Mutating a minibinder against an actinomycete cupin protein

The target was a cupin domain-containing protein from Actinomycetes.

Target sequence: MSDELGVEETTSGKDLSLGPAGVMTHLPDLASMVSVQEDATVSRTVLKADGARVVLFAFDAGQVLTEHTAAMPVLLVALDGRFTINGGGTSVELIPGGLIHFDTRLPHTVVAEEPSRLALIMLDNRAKPLHDAAGIRD

Starting binder: MSPEEMIEELRRLWKRYKETGDERLLERIVAIMEEMRRRGEDDSFYEFPGANQAEAEYRRRNQ

The predicted pose of the binder on its target:
């Protein structure tokens, strides 16, 4: 009720880039932002912020992300449905309430056992390891 | 070509492959994906999971 005016954290929408001190981004219902499509896997990037990027996926039953890696650590959170996740020589079930973390470049697969939705959160480590720049410092 | 432009090209190629069945389009998709891996830009594949599907289809056809 008191929030329907959206008083003034940003004045006109077009000035969103004015936030010199930073902003809070609220996504009130991640699952609603992506829908399962028949016999398909679809994705939608919903957040690109300092330190984090969030991609939502929707899988029909039996859809698979085959073995791949990411260049940064990732978190997987099931929004609904049920997944089998393989990585690091281990196979686990992921359902809402569970979380999986993968180290940088750990190979993994994602299998949707039923129509399912997933948040993948890439953790962008801005504090680069000292040896990372150019690869040869040390 | 930027990673964003390469992802857009992957989207166009995958759409045409699904419409035509032309296997040469899968070959082009995989070539672009390999170049993106060489550049270290393969996290962009999360923007288009159809790339993962196209690669899996290519491998299946070329066993």
């Amino acid at each position: 009720m008191s929030d329907e005016l959206g008083v003034e954290e940003t004045t006109s929408g077009k000035d969103l880039s004015l936030g010199p001190a930073g902003v809070m981004t609220h996504l009130p219902d991640l699952a609603s932002m992506v829908s399962v499509q028949e016999d398909a896997t679809v994705s939608r990037t919903v957040l690109k912020a300092d330190g984090a990027r969030v991609v939502l996926f929707a899988f029909d039953a039996g859809q698979v992300l085959t073995e791949h890696t990411a260049a940064m650590p990732v978190l997987l959170v099931a929004l609904d449905g049920r997944f089998t996740i393989n990585g690091g020589g281990t196979s686990v079930e992921l359902i809402p309430g569970g979380l999986i973390h993968f180290d940088t470049r750990l190979p993994h697969t994602v299998v949707a056992e039923e129509p399912s939705r997933l948040a993948l959160i890439m953790l962008d480590n801005r504090a680069k390891p000292l040896h990372d720049a150019a690869g040869i410092r040390d | 070509m930027s990673p964003e432009e390469m992802i857009e090209e992957l989207r166009r190629l995958w759409k045409r492959y699904k419409e035509t069945g032309d296997e040469r389009l899968l070959e082009r998709i995989v070539a672009i994906m390999e170049e993106m891996r060489r550049r270290g830009e393969d996290d962009s594949f999360y923007e288009f999971p159809g790339a993962n599907q196209a690669e899996a289809e290519y491998r299946r056809r070329n066993q």

All structures and changes in binding described here were computed, not measured.

The first variant was D42V, in the binder's third helix, where D42 formed a salt bridge with target R105. In our computational screen, it was predicted to weaken binding. The model could not place it reliably, probably because valine has no charge to pair with the arginine.

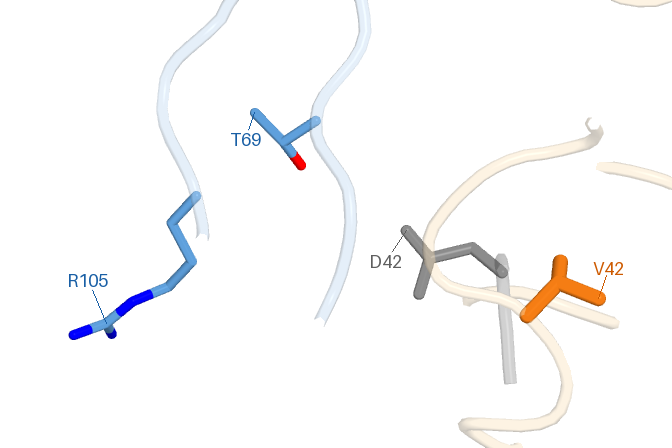
D42V near target T69 and R105, with the old side chain gray, the new one orange and target residues blue. Only one of the repeated predictions is pictured each time, with dashes for its possible hydrogen bonds; the discussion ignores those that don't recur across predictions.

A56L changed a fourth-helix alanine that only grazed target T66. By the model's reckoning, this variant was a much weaker binder than the baseline, the starting design. Its docking was uncertain. Leucine may have been too bulky, though so faint a contact explains little.

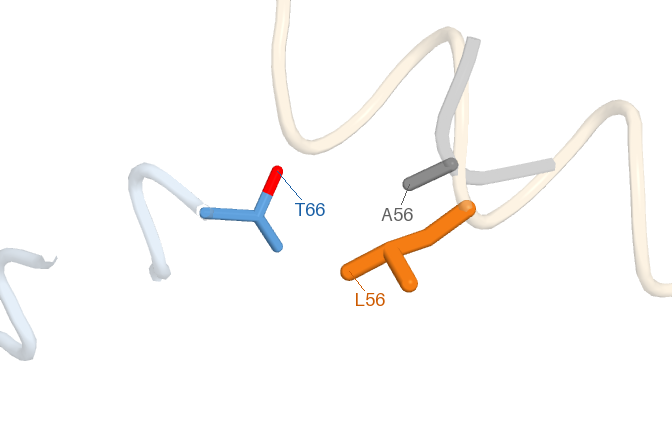
A56L beside target T66.

Y46F/E47L altered two third-helix residues, both hydrogen-bonded through their backbones to target S43. Y46 also lay against target F57, H68, A70, L120 and M122 and hydrogen-bonded to H68. The pair likely made a far poorer binder than the baseline. No dependable complex emerged, and losing either the tyrosine hydroxyl or the glutamate could have contributed.

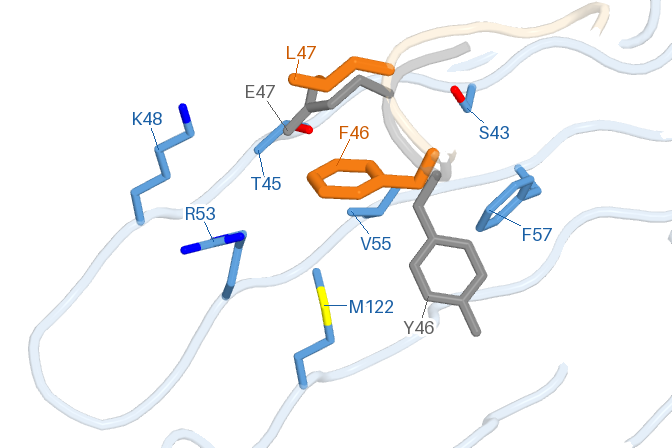
Y46F/E47L laid onto the baseline's pose, near target S43, T45, F57 and M122.

D42I again replaced the aspartate paired with target R105. The screen predicted weaker binding. As with valine, the placement was unreliable, suggesting that extra hydrophobic bulk could not substitute for the salt bridge.

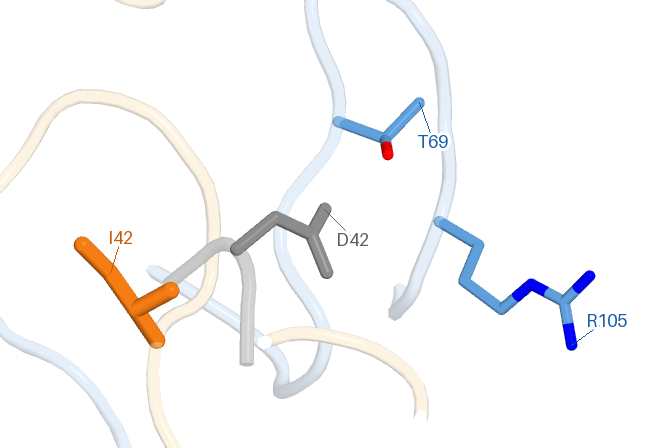
D42I near target T69 and R105.

E47Y/A56Q changed the glutamate whose backbone bonded to target S43 and the alanine at the edge of target T66. The model rated this variant a much weaker binder than the baseline. It found no trustworthy arrangement. Both side chains grew, but their effects could not be separated.

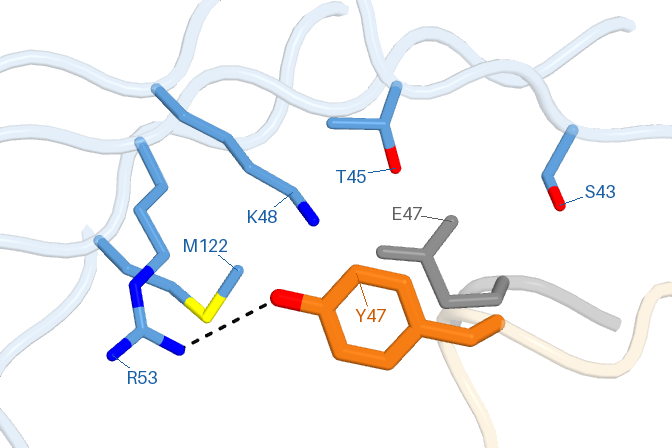
E47Y near target S43, T45, K48, R53 and M122.

D42K reversed the charge on the binder's partner for target R105. The result was likely a far poorer binder than the baseline. Its position on the target was unresolved. Lysine presumably replaced attraction with repulsion, which would explain why it fared worse than valine or isoleucine.

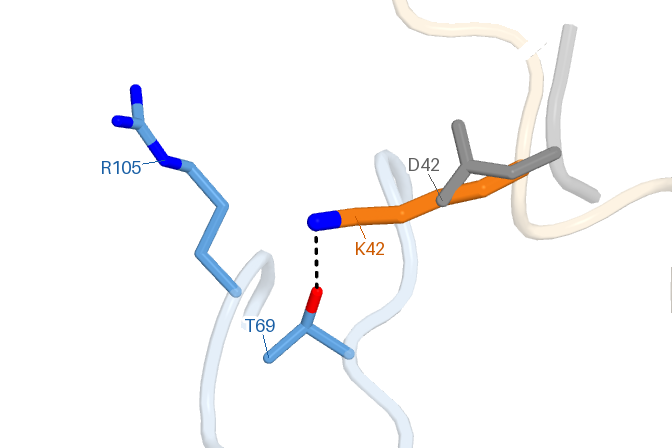
D42K near target T69 and R105.

D42E/E47P lengthened the acid facing target R105 and put proline where the backbone bonded to target S43. In our screen, it was predicted to weaken binding greatly. No convincing complex formed despite the retained charge at position 42. Glutamate may have had the wrong reach, or proline, which lacks a backbone NH, may have distorted the helix.

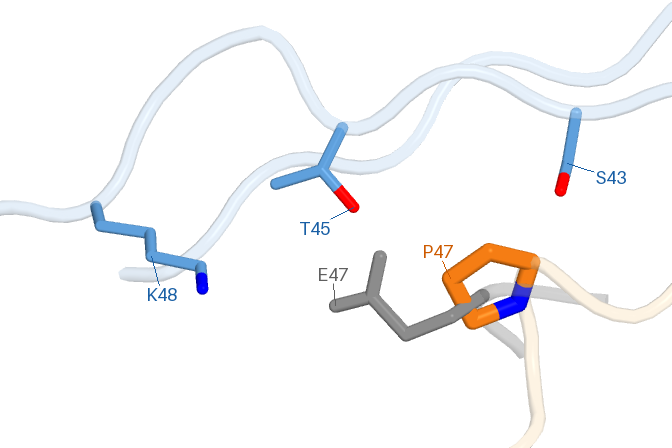
E47P laid onto the baseline's pose, near target S43, T45 and K48.

Y46V/N52Y replaced the tyrosine lying against target F57, H68 and their neighbours, along with a fourth-helix asparagine that touched target L65 and hydrogen-bonded to T66. By the model's reckoning, this variant bound about as well as the baseline, which stayed in place. V46 kept the backbone bond to target S43 and touched V55, F57 and M122. Y52 met target L65 and H68, and its backbone bonded to T66. Binder D43 lost target A70, and binder E47 lost target S43. The new ring may have offset the loss of the old one.

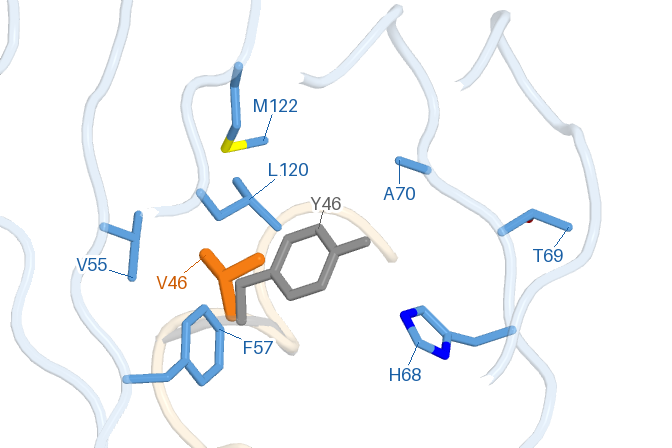
Y46V among target V55, F57, H68, L120 and M122.

F48H changed a binder loop residue that only brushed target S43. It likely gave a better binder, and became the baseline. H48 itself made no lasting target contact. Elsewhere, binder R37 gained a hydrogen bond to the backbone of target E67, while binder D42 reached target H68 and bonded to the T69 backbone. Binder D43 stopped resting against target A71, binder Y46 left target A70, and binder E47 lost its bond to target S43. The benefit seemed indirect, perhaps from the loop letting the helices settle differently.

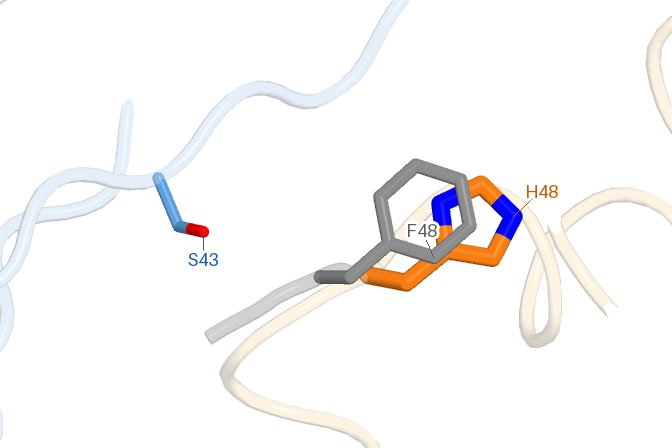
F48H near target S43.

E55R replaced a fourth-helix glutamate that lay against target T66 and hydrogen-bonded to it. The screen predicted much weaker binding than for the F48H baseline. The variant could not be docked with confidence. The reversed charge may have been unwelcome in these surroundings, but the contacts did not show why.

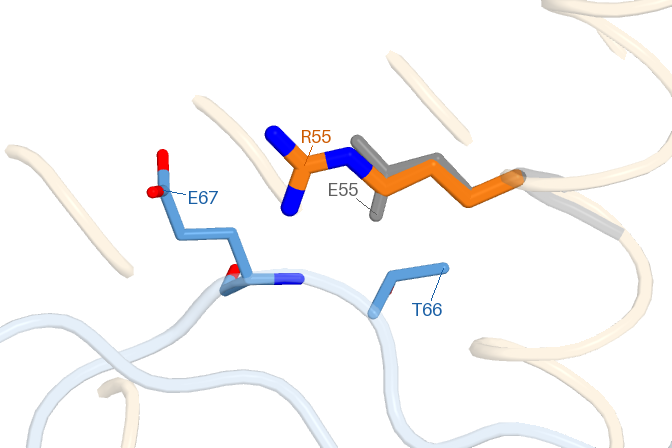
E55R laid onto the baseline's pose, near target T66 and E67.

D43S shortened a third-helix aspartate that touched target A70 and M122, bonded to the A71 backbone, and shared a backbone-to-backbone hydrogen bond with T69. The model judged it a much weaker binder than the baseline. The serine kept only the A71 bond. Binder Y46 regained target A70, but binder P49 lost target F57. Aspartate's shape and charge probably helped seat the helix against this target loop.

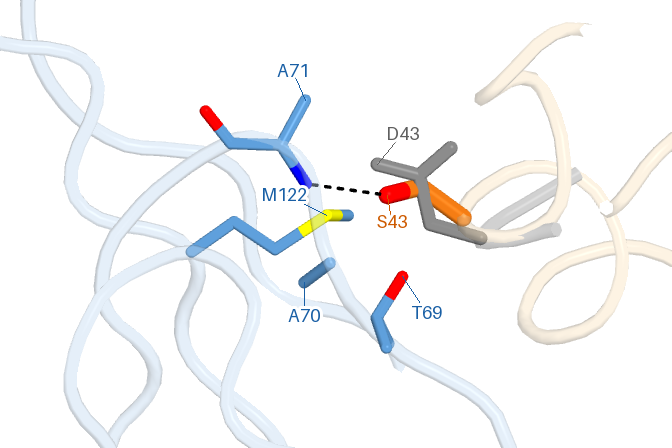
D43S near target T69, A70, A71 and M122.

R37E/N52F changed the second-helix arginine bonded to the backbone of target E67, and the asparagine that touched target L65 and bonded to T66. This was likely a better binder, and both mutations joined F48H in the baseline. E37 scarcely reached target E67, while F52 lay across target L65, T66 and H68. The ring's broad contact plausibly outweighed the lost hydrogen bonds, though neither mutation was tested alone.

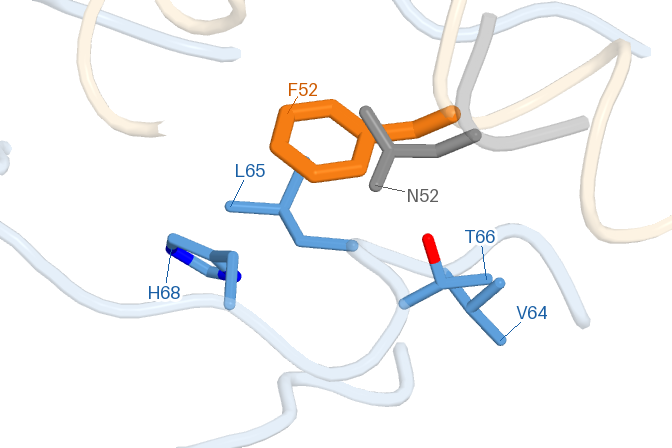
N52F beside target V64, L65, T66 and H68.

E55R/R59E swapped two charges in the fourth helix, where E55 touched and bonded to target T66 and R59 had no persistent target contact. In our screen, the swap was predicted to strengthen binding, and it was carried forward. R55 kept both T66 interactions and added a hydrogen bond to the backbone of target E67. E59 only skimmed target T66, and binder E47 gained a bond to target T45. Since E55R had fared badly earlier, it apparently needed suitable neighbours. E59, one turn away, may have steadied it, but the baseline had also acquired R37E/N52F in between.

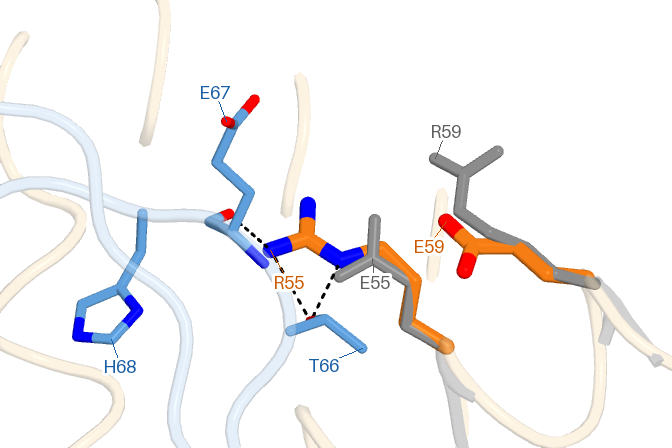
E55R/R59E near target T66, E67 and H68.

E47D/F52H shortened the glutamate bonded to target T45 and replaced the ring covering target L65, T66 and H68. By the model's reckoning, this variant was a weaker binder than the baseline. D47 traded T45 for a salt bridge with target R53. H52 kept the same neighbours and added hydrogen bonds to target T66. The new polar contacts may not have repaid the cost of shedding water, though either mutation could have been responsible.

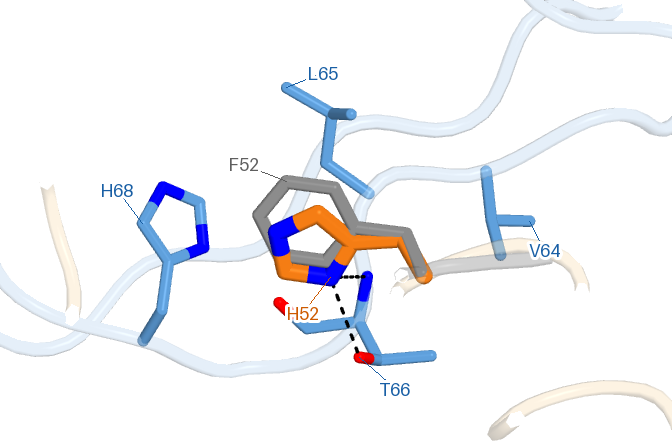
F52H beside target V64, L65, T66 and H68.

P49K replaced the proline at the start of the fourth helix, which nestled against target T41, V42, S43 and F57. It likely made a far poorer binder than the baseline. The model offered no reliable placement. A long, charged side chain probably suited this strand surface less well than a compact, rigid ring.

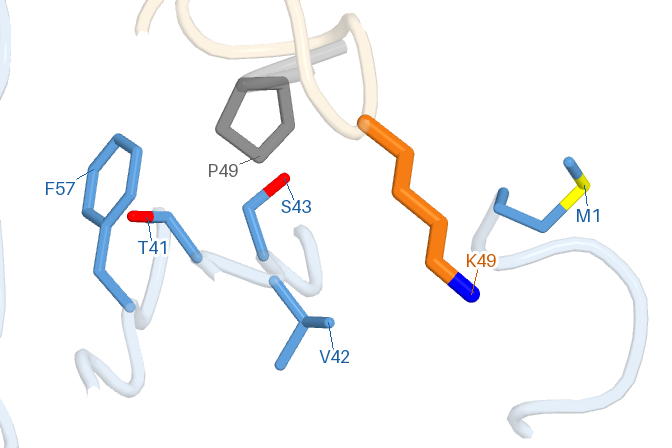
P49K laid onto the baseline's pose, near target T41, V42, S43 and F57.

D43H changed the aspartate that touched target A70 and bonded to the backbones of T69 and A71. The screen predicted much weaker binding. The binder shifted, leaving H43 in only marginal contact with target S43. As with serine, this suggested that the target loop needed aspartate's particular fit.

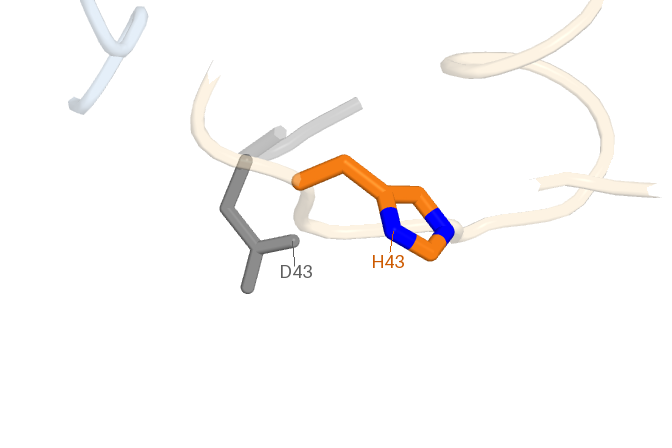
D43H with the old binder laid onto the new pose, and no target residue close enough to draw.

E47Y/F52Q replaced the glutamate bonded to target T45 and the phenylalanine against target L65, T66 and H68. The model rated it a much weaker binder than the baseline. Its binding mode was uncertain. Losing the ring at position 52 may have mattered, but E47Y had also appeared in an earlier unfavorable pair.

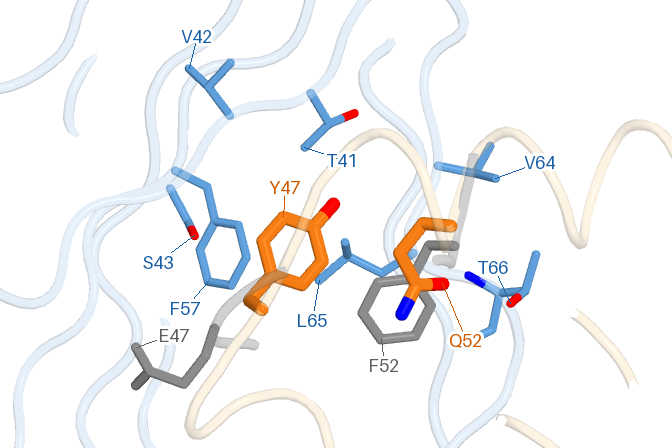
E47Y/F52Q laid onto the baseline's pose, near target S43, F57, L65 and T66.

The best design overall was R37E/F48H/N52F/E55R/R59E. It was predicted to bind far better than the starting design, with a confidently modelled interface.

Final binder: MSPEEMIEELRRLWKRYKETGDERLLERIVAIMEEMERRGEDDSFYEHPGAFQARAEYERRNQ

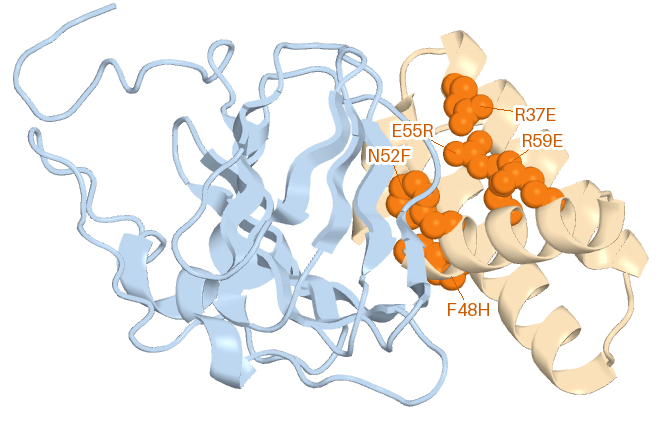
The final complex, with the target pale blue, the binder pale orange and side chains that differ from the start as orange spheres.

The predictions favored a binder that grips the target's T66 to A71 loop with hydrogen bonds while covering the neighbouring strands with rings. They favored aspartate at binder position 42, pairing with target R105 and bonding to T69, and at position 43, meeting target T69 to A71. Binder Y46 covered target F57, L120 and M122 and bonded to H68 and H108, although valine was tolerated there alongside Y52. Binder P49 suited target T41 to S43 and F57, and binder F52 suited target L65, T66 and H68.

Around this core, the predictions favored binder E47 facing target T45, histidine in the binder loop at 48, and binder R55 reaching target T66 and E67, provided it came with E37, F52 and E59. Binder G40 and Q53, never varied, added bonds to target R105 and D39, respectively. The changes to avoid, by these predictions, were hydrophobic or positive residues at binder position 42, serine or histidine at 43, lysine at 49 and leucine at 56. Replacing E47 or making F52 more polar also looked unfavorable, though those mutations were only tested in pairs.